# A nanobody against a DUF2442 protein, mutation by mutation

The surface this nanobody covered was mostly helical: a patch of leucines bordered by charged side chains, with some strand and loop to one side. It belonged to a DUF2442 domain-containing protein from Alteromonadales.

Target sequence: MNKLSISEAANKHVTIDFNDYDNPKWSEAEKILEVELSFDRIGNQVAGIDEGIFPSFIKDDIKIDAGWDNWSGCYLLSTSKQGDELLKQLAVRLSK

Starting nanobody: EVQLVESGGGLVQAGGSLRLSCVASGITISDVMMAWYRQPPGNERDWVATIIGSLKFYADSVKGRFTVSRDNAKNTLYLQMNSLEPEDTATYYCWDDYNEIWGQGTLVTVSS

Backbone model:
């Protein structure tokens, strides 16, 4: 199933786990952030054996980190209170 | 059924201000992501502003001049447009992201 998990990460901010590397909601999330909300991408992609980092999403003071690992599949990670609210709303939007 | 009705457009001189309204029915606007778009004559529809919960996002071209807001009691979305420029001339549309519904649009003309 193309389910999402939303929880609090170790940095005490909201994370969305897409639970698979090929969850179609991942592409939808990227489109909402980049196209609908005009977030820019910053940073380099880094690939490891069991995990990797995608370029982050940034707009104004809001930075959303992105990556993948064996536990989460693809994920989005907030770094601020504003990012927390954004990811909560995004999870609702993606769950429809 | 969900309906969005924009109003408040008109003719204004450069440097002037207008406030657009979008009255929603069939949905509670505080629960969803709402946005304003605009379509300049002969061009594609461009994103202007989005309100999500308490968060507000703006296109670079309008940041500092436009403010999106809502009145939950009236179920109405607003766009306050200040320091208007001729390039702001467009039909402005209200967008309900959840239901993927557009309003009918309201025309704003900014004269030099």
């Amino acid at each position: 199933m193309n389910k999402l998990s939303i929880s609090e990460a170790a940095n005490k901010h909201v994370t969305i786990d897409f639970n698979d590397y090929d969850n179609p909601k991942w592409s939808e999330a990227e489109k909402i952030l980049e196209v609908e909300l005009s977030f820019d991408r910053i940073g380099n992609q880094v690939a490891g054996i069991d995990e990797g980092i995608f370029p982050s999403f940034i707009k104004d003071d809001i930075k959303i980190d992105a990556g993948w690992d064996n536990w989460s599949g693809c994920y989005l990670l907030s770094t601020s209170k504003q990012g927390d609210e954004l990811l909560k709303q995004l999870a609702v939007r993606l769950s429809k | 059924e969900v309906q969005l009705v924009e109003s408040g457009g008109g003719l204004v001189q450069a440097g002037g201000s207008l406030r657009l309204s979008c009255v929603a029915s069939g949905i509670t606007i505080s629960d969803v992501m709402m946005a304003w778009y605009r379509q300049p004559p002969g061009n594609e529809r461009d994103w202007v502003a989005t309100i999500i919960g308490s968060l507000k996002f703006y296109a670079d071209s309008v940041k500092g001049r436009f403010t999106v807001s809502r009145d939950n009691a009236k179920n109405t979305l607003y766009l306050q447009m200040n320091s208007l420029e001729p390039e702001d001339t467009a039909t402005y549309y209200c967008w309900d992201d959840y239901n993927e519904i557009w309003g009918q649009g309201t025309l704003v003309t900014v004269s030099s």

Numbering runs sequentially along each chain and follows no antibody scheme. All structures and binding effects here came from modeling, and none was tested experimentally.

At the start, the binder's CDR2 loop lay over the target's L37 and L86, while CDR3 reached the target's R93 and K96. A script chose the mutations, building each candidate on the best design so far, the current lead.

## CDR2 and CDR3 along the helices

The first candidate was I52L/G53S. The binder's I52 rested against the target's L37 and Q89, and G53 grazed E85 and Q89. Owing to these mutations, the predicted complex weakened sharply, and no reliable binding arrangement emerged. Leucine branches differently from isoleucine, and serine adds a side chain where glycine has none, so either might have crowded the loop.

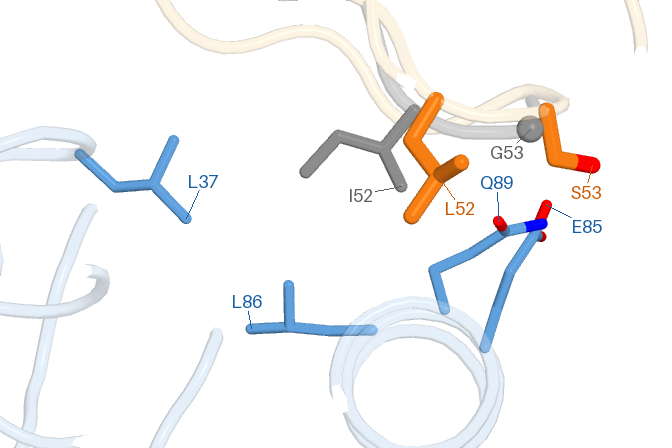
I52L/G53S laid onto the earlier pose near target L37, E85, L86 and Q89, with old side chains gray, new ones orange and target residues blue. Only one of the repeated predictions is pictured each time, with dashes for its possible hydrogen bonds; only those that persist from model to model count as bonds in the text.

Y98W changed a CDR3 tyrosine that leaned on the target's K96 and made a backbone hydrogen bond to it. By the model's reckoning, this variant was a stronger binder than the starting design, and it became the current lead. Tryptophan kept both interactions. Its broader ring probably covered more of the lysine's long hydrocarbon stem.

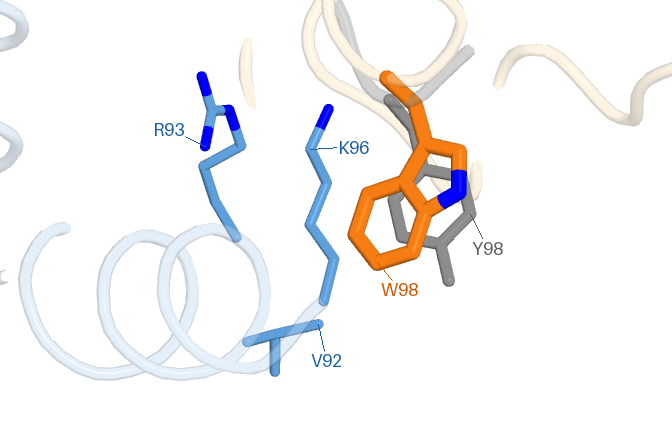
Y98W beside target V92, R93 and K96.

Next came I52V/S54T. The binder's I52 now touched the target's Q89, and S54 hydrogen-bonded to E85 through both backbone and side chain. Carrying this pair, the binder was severely impaired in predicted binding relative to the current lead. The model could not place it with confidence, leaving no contacts to explain why two modest changes cost so much.

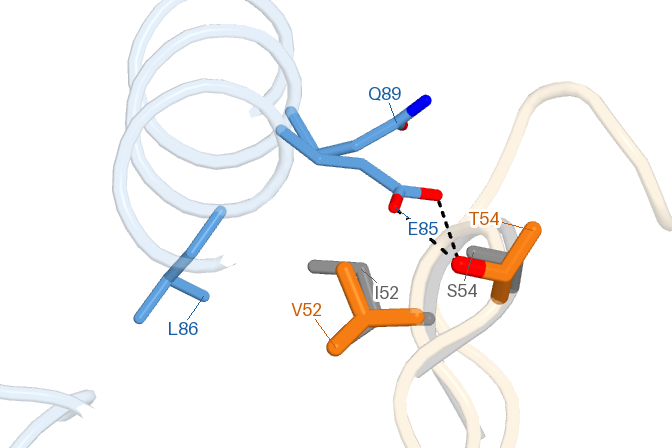
I52V/S54T near target E85, L86 and Q89.

S54T/D97S combined the same change opposite the target's E85 with one in CDR3, where D97 formed a salt bridge with the target's R93 but sat near the like-charged E36. With both in place, modeled binding was weaker than for the current lead. T54 kept the hydrogen bonds and added close contact with E85, S97 hydrogen-bonded to R93, and the binder's W47 gained contact with the target's K59. Losing the salt bridge may have outweighed those gains in this setting.

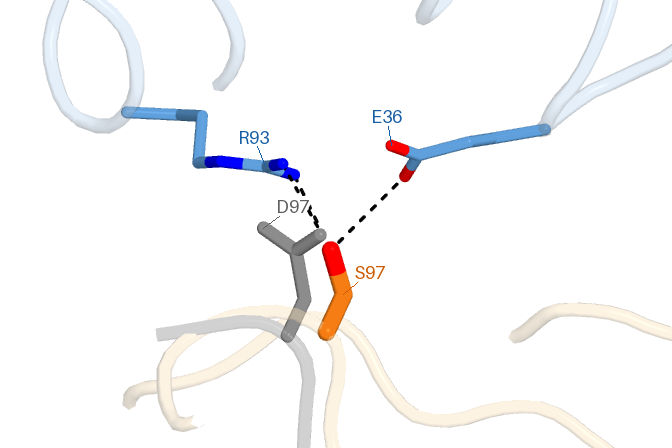
D97S beside target E36 and R93.

In S54T/K56P, the serine bonded to the target's E85 was changed along with a lysine that had no steady target contact. The binder ended up binding better in the prediction, and this became the current lead. T54 again kept its hydrogen bonds and nestled against E85, while P56 stayed clear of the target. The binder's I52 gained contact with the target's L86, and its K63 was no longer near the like-charged target K59. Proline may have stiffened the loop helpfully, though neither mutation was tested alone.

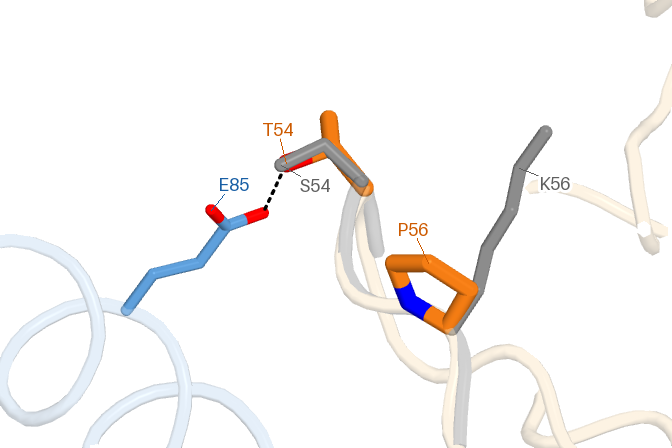
S54T/K56P near target E85.

## The hydrophobic patch under CDR2

F57W/Y58E altered two neighboring aromatics. The binder's F57 sat among the target's L37, F39, K59, I62 and L86, while Y58 only brushed K59. Owing to this pair, the modeled complex became much weaker and had no dependable geometry. Tryptophan may have been too large for such an enclosed site, although the new charge at 58 could also have mattered.

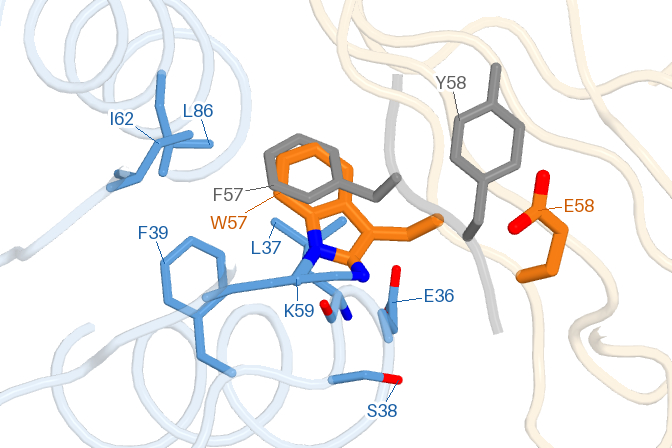
F57W/Y58E with target residues including L37, F39, K59, I62 and L86.

T50Q/L55A replaced a threonine lying against the target's L37 and a leucine contacting its Q82, E85 and L86. By the model's reckoning, the variant was a far weaker binder than the current lead, with no trustworthy placement. Alanine would give up most of the leucine's nonpolar surface, and glutamine would put a longer polar group beside L37. Either could have been responsible.

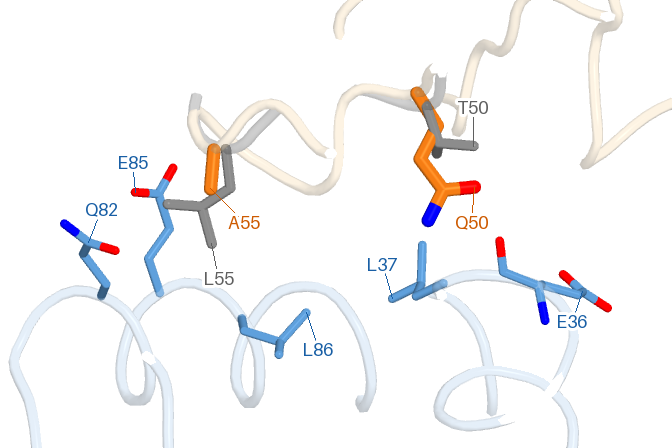
T50Q/L55A laid onto the earlier pose near target L37, Q82, E85 and L86.

T54F/F57W enlarged both the binder's hydrogen-bonding partner for target E85 and its ring beside target L37 and F39. Carrying these mutations, the binder was expected to be greatly impaired, and its position was uncertain. Phenylalanine lacks threonine's hydroxyl, so it could not have kept the side-chain bond. Tryptophan at 57 again came under suspicion, but again it had company.

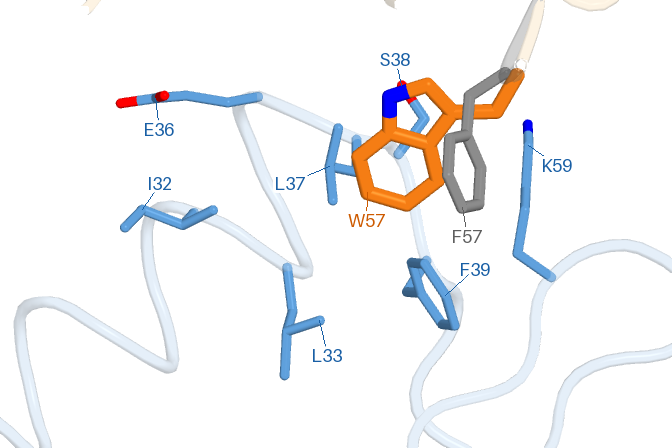
F57W laid onto the earlier pose near target L37, S38, F39 and K59.

I52L/G53S was then tried on the current lead, where I52 touched the target's L86 and Q89 and G53 still skimmed E85 and Q89. With the pair in place, predicted binding was much weaker, and again no convincing complex formed. The same result in two backgrounds suggested that this stretch of loop was sensitive to side-chain shape.

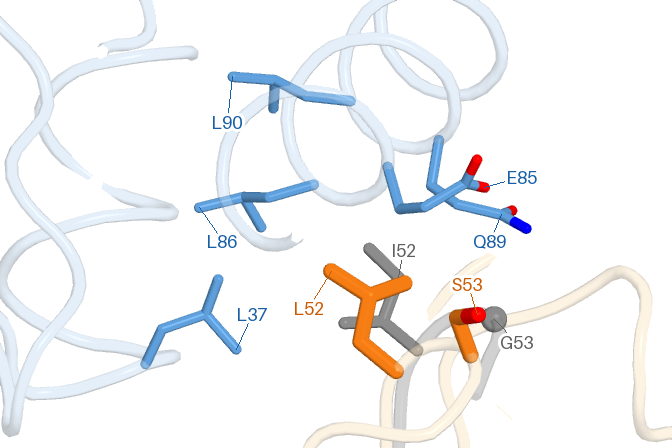
I52L/G53S near target L37, E85, L86 and Q89.

## The CDR3 rim and the CDR2 contacts around L86

N99Y changed a CDR3 residue with no lasting contact to the target. The binder was predicted to bind about as well as before, so the current lead stayed. Tyrosine found no steady partner either, which probably explained why the added ring made so little difference.

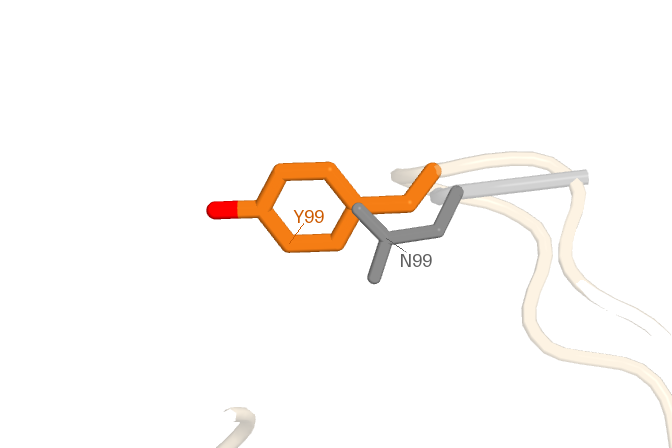
N99Y, with no target residue close enough to be drawn.

L55Y swapped the binder leucine that lay against the target's Q82, E85 and L86. Owing to this single mutation, the computed complex weakened drastically and could no longer be placed reliably. Here the cause could be assigned to one position. A long, flat ring with a polar tip apparently could not stand in for a compact, branched side chain.

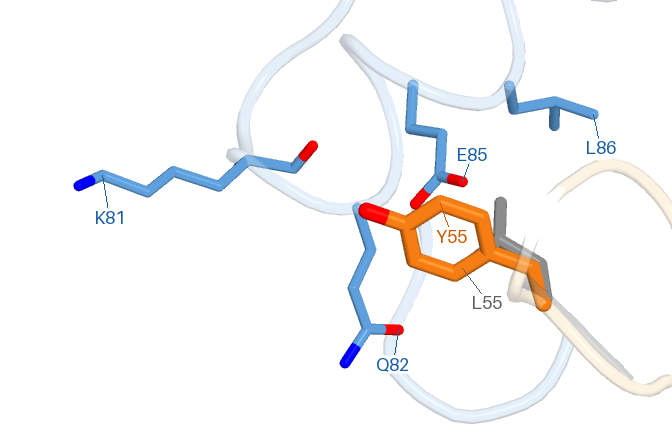
L55Y laid onto the earlier pose near target K81, Q82, E85 and L86.

I52V/D97S shortened the isoleucine touching the target's L86 and Q89, and removed the aspartate that bridged to R93, lay near E36 and made a backbone hydrogen bond to K96. By the model's reckoning, this variant was a stronger binder than the current lead and took its place.

V52 contacted the target's L37 as well as L86 and Q89, and the binder's M33 newly reached the target's I32, L90 and R93. S97 simply rested against R93, and the binder's E100 lost its salt bridge to the target's K96. Better nonpolar packing and relief of the repulsion from E36 may have repaid the lost polar bonds. Both mutations had appeared in losing pairs before P56 was present, so their value seemed to depend on context.

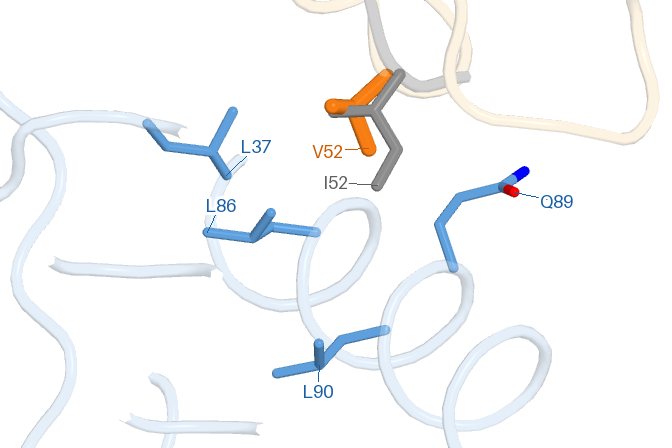
I52V near target L37, L86, Q89 and L90.

T54N/L55S changed the binder's threonine bonded to target E85 and its leucine beside target Q82, E85 and L86. Carrying both, the binder was heavily impaired in modeled binding, with no credible docking arrangement. Serine would leave the nonpolar contact largely unfilled, and asparagine might not reach E85 as threonine's hydroxyl did.

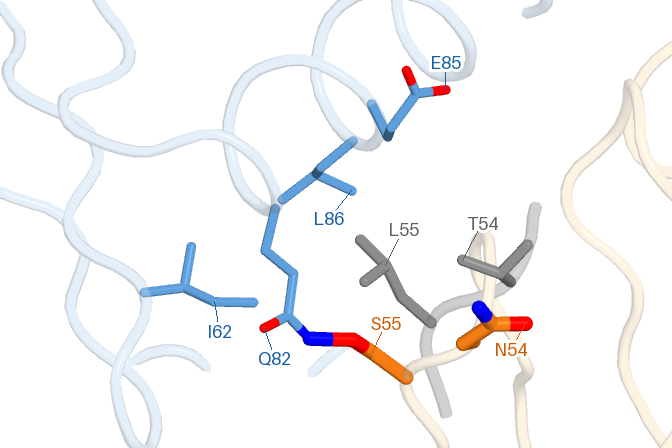
T54N/L55S near target I62, Q82, E85 and L86.

L55F/Y58F put phenylalanine in place of that same leucine and of a tyrosine that now made a backbone hydrogen bond to the target's K59. With these mutations in place, binding was predicted to be far weaker than for the current lead, and the model settled on no clear complex. Phenylalanine at 58 could in principle keep a backbone bond, making the ring at 55 the likelier problem.

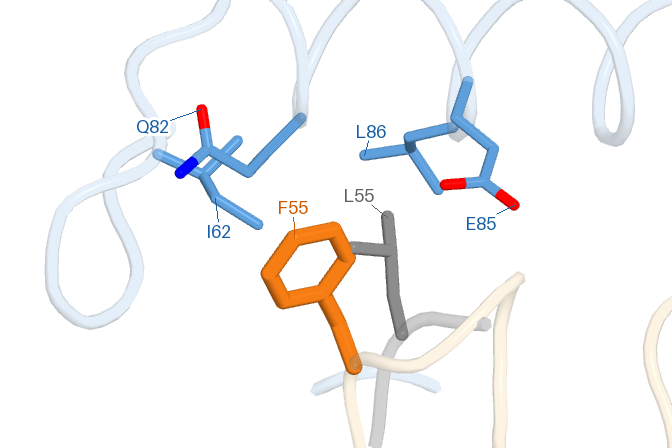
L55F near target I62, Q82, E85 and L86.

## Around Q89, R93 and the neighboring CDR2 site

D31N/W95Y changed two lightly engaged binder residues: D31 in CDR1 grazed the target's Q89, and W95 in CDR3 grazed E36 and R93. The binder ended up binding much worse in the model. N31 brushed Q89 and V92, while Y95 had no steady contact. The binder's M33 traded target L90 for L37, and target R93 lost S97 but gained W98 as a partner. These shifts suggested that one of the old residues had helped position its neighbors, though they did not fully explain the drop.

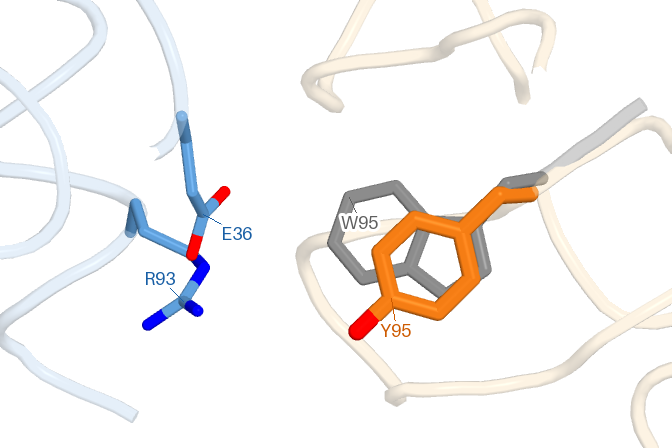
W95Y near target E36 and R93.

Y58P/S97A replaced the tyrosine with the backbone bond to target K59 and the serine resting on target R93. Owing to this pair, the predicted complex weakened greatly. A97 still contacted R93, but P58 lost the hydrogen bond and only skimmed K59. Proline has no backbone NH and restricts the chain, so it was the more plausible cause, though the lost serine hydroxyl could have contributed.

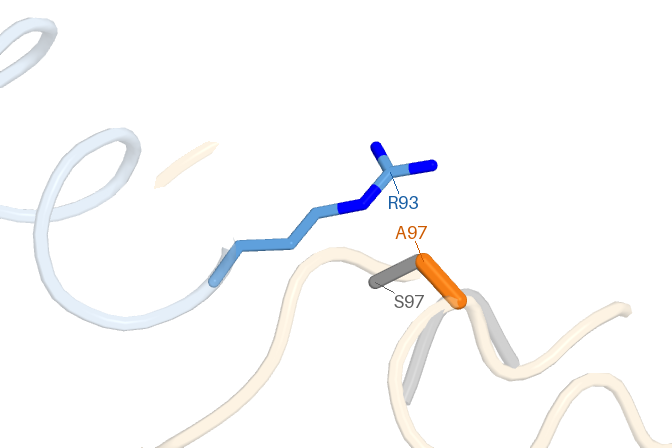
S97A beside target R93.

V52W/L55F enlarged the valine contacting the target's L37, L86 and Q89, together with the leucine against its Q82, E85 and L86. By the model's reckoning, the variant was a much weaker binder than the current lead, and its placement was unresolved. Two large rings converging on L86 probably overfilled the space.

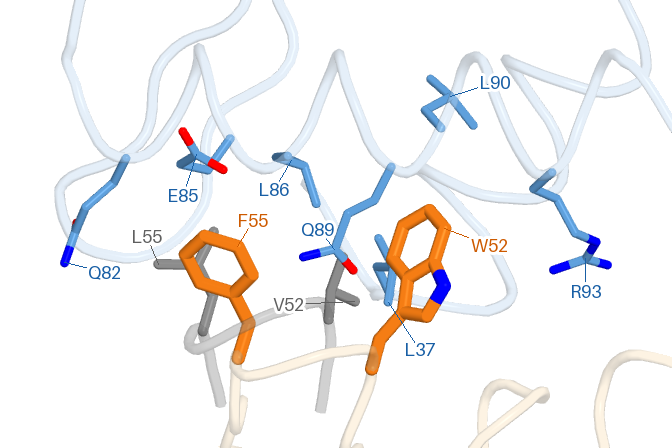
V52W/L55F with target residues including L37, Q82, E85, L86 and Q89.

D31Y/L55Y introduced tyrosines at the binder's light contact with target Q89 and at its leucine beside target L86. Carrying them, the binder was predicted to be badly impaired, again without a reliable complex. L55Y alone had done the same to an earlier lead, so little could be learned about D31Y.

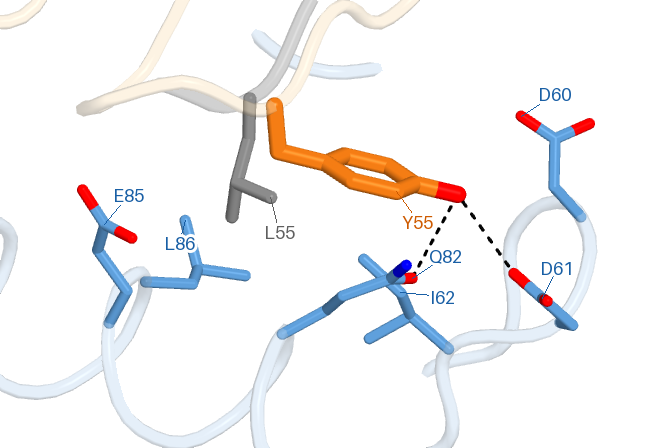
L55Y near target I62, Q82, E85 and L86.

## What this surface asks of a binder

The best design overall carried I52V/S54T/K56P/D97S/Y98W. It had a confidently modeled interface and was predicted to bind far better than the starting nanobody.

Final sequence: EVQLVESGGGLVQAGGSLRLSCVASGITISDVMMAWYRQPPGNERDWVATIVGTLPFYADSVKGRFTVSRDNAKNTLYLQMNSLEPEDTATYYCWDSWNEIWGQGTLVTVSS

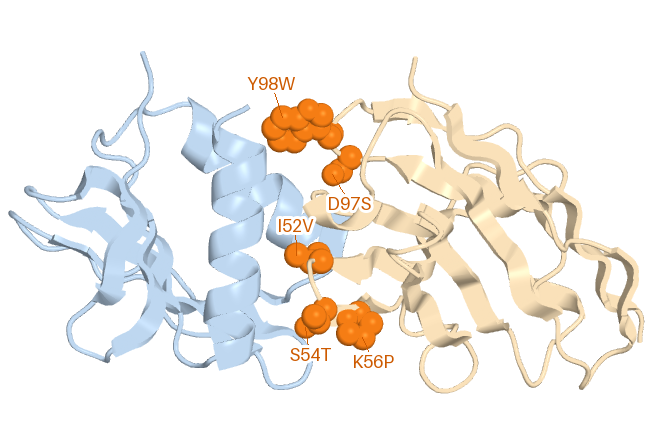
The final complex, with the target pale blue, the binder pale orange and side chains that differ from the start as orange spheres.

The predictions favored a closely fitted, nonpolar center over the target's L37 and L86. On the binder, that meant a small branched residue at 52, leucine at 55 and phenylalanine at 57, flanked by W47 and T50, with M33 reaching toward the target's L90. Every candidate that replaced L55 fared far worse, whether the substitute was smaller or larger, although only tyrosine was tested alone.

Around that center, the models favored a small hydroxyl-bearing residue at binder position 54 for the target's E85, a backbone hydrogen bond from 58 to the target's K59, and tryptophan at 98 against the target's V92 and K96. The binder's K63 kept its salt bridge with the target's D60, whereas the bridge to R93 could be given up, with serine at 97 accompanied by valine at 52. Proline suited the non-contacting position 56, at least alongside T54.

The predictions argued against bulkier rings at 52, 54, 55 or 57, proline at 58, and casual changes to lightly touching residues such as G53, D31 and W95. Most of that evidence came from paired mutations, and pairing mattered: several substitutions in the final design had lost ground in other combinations.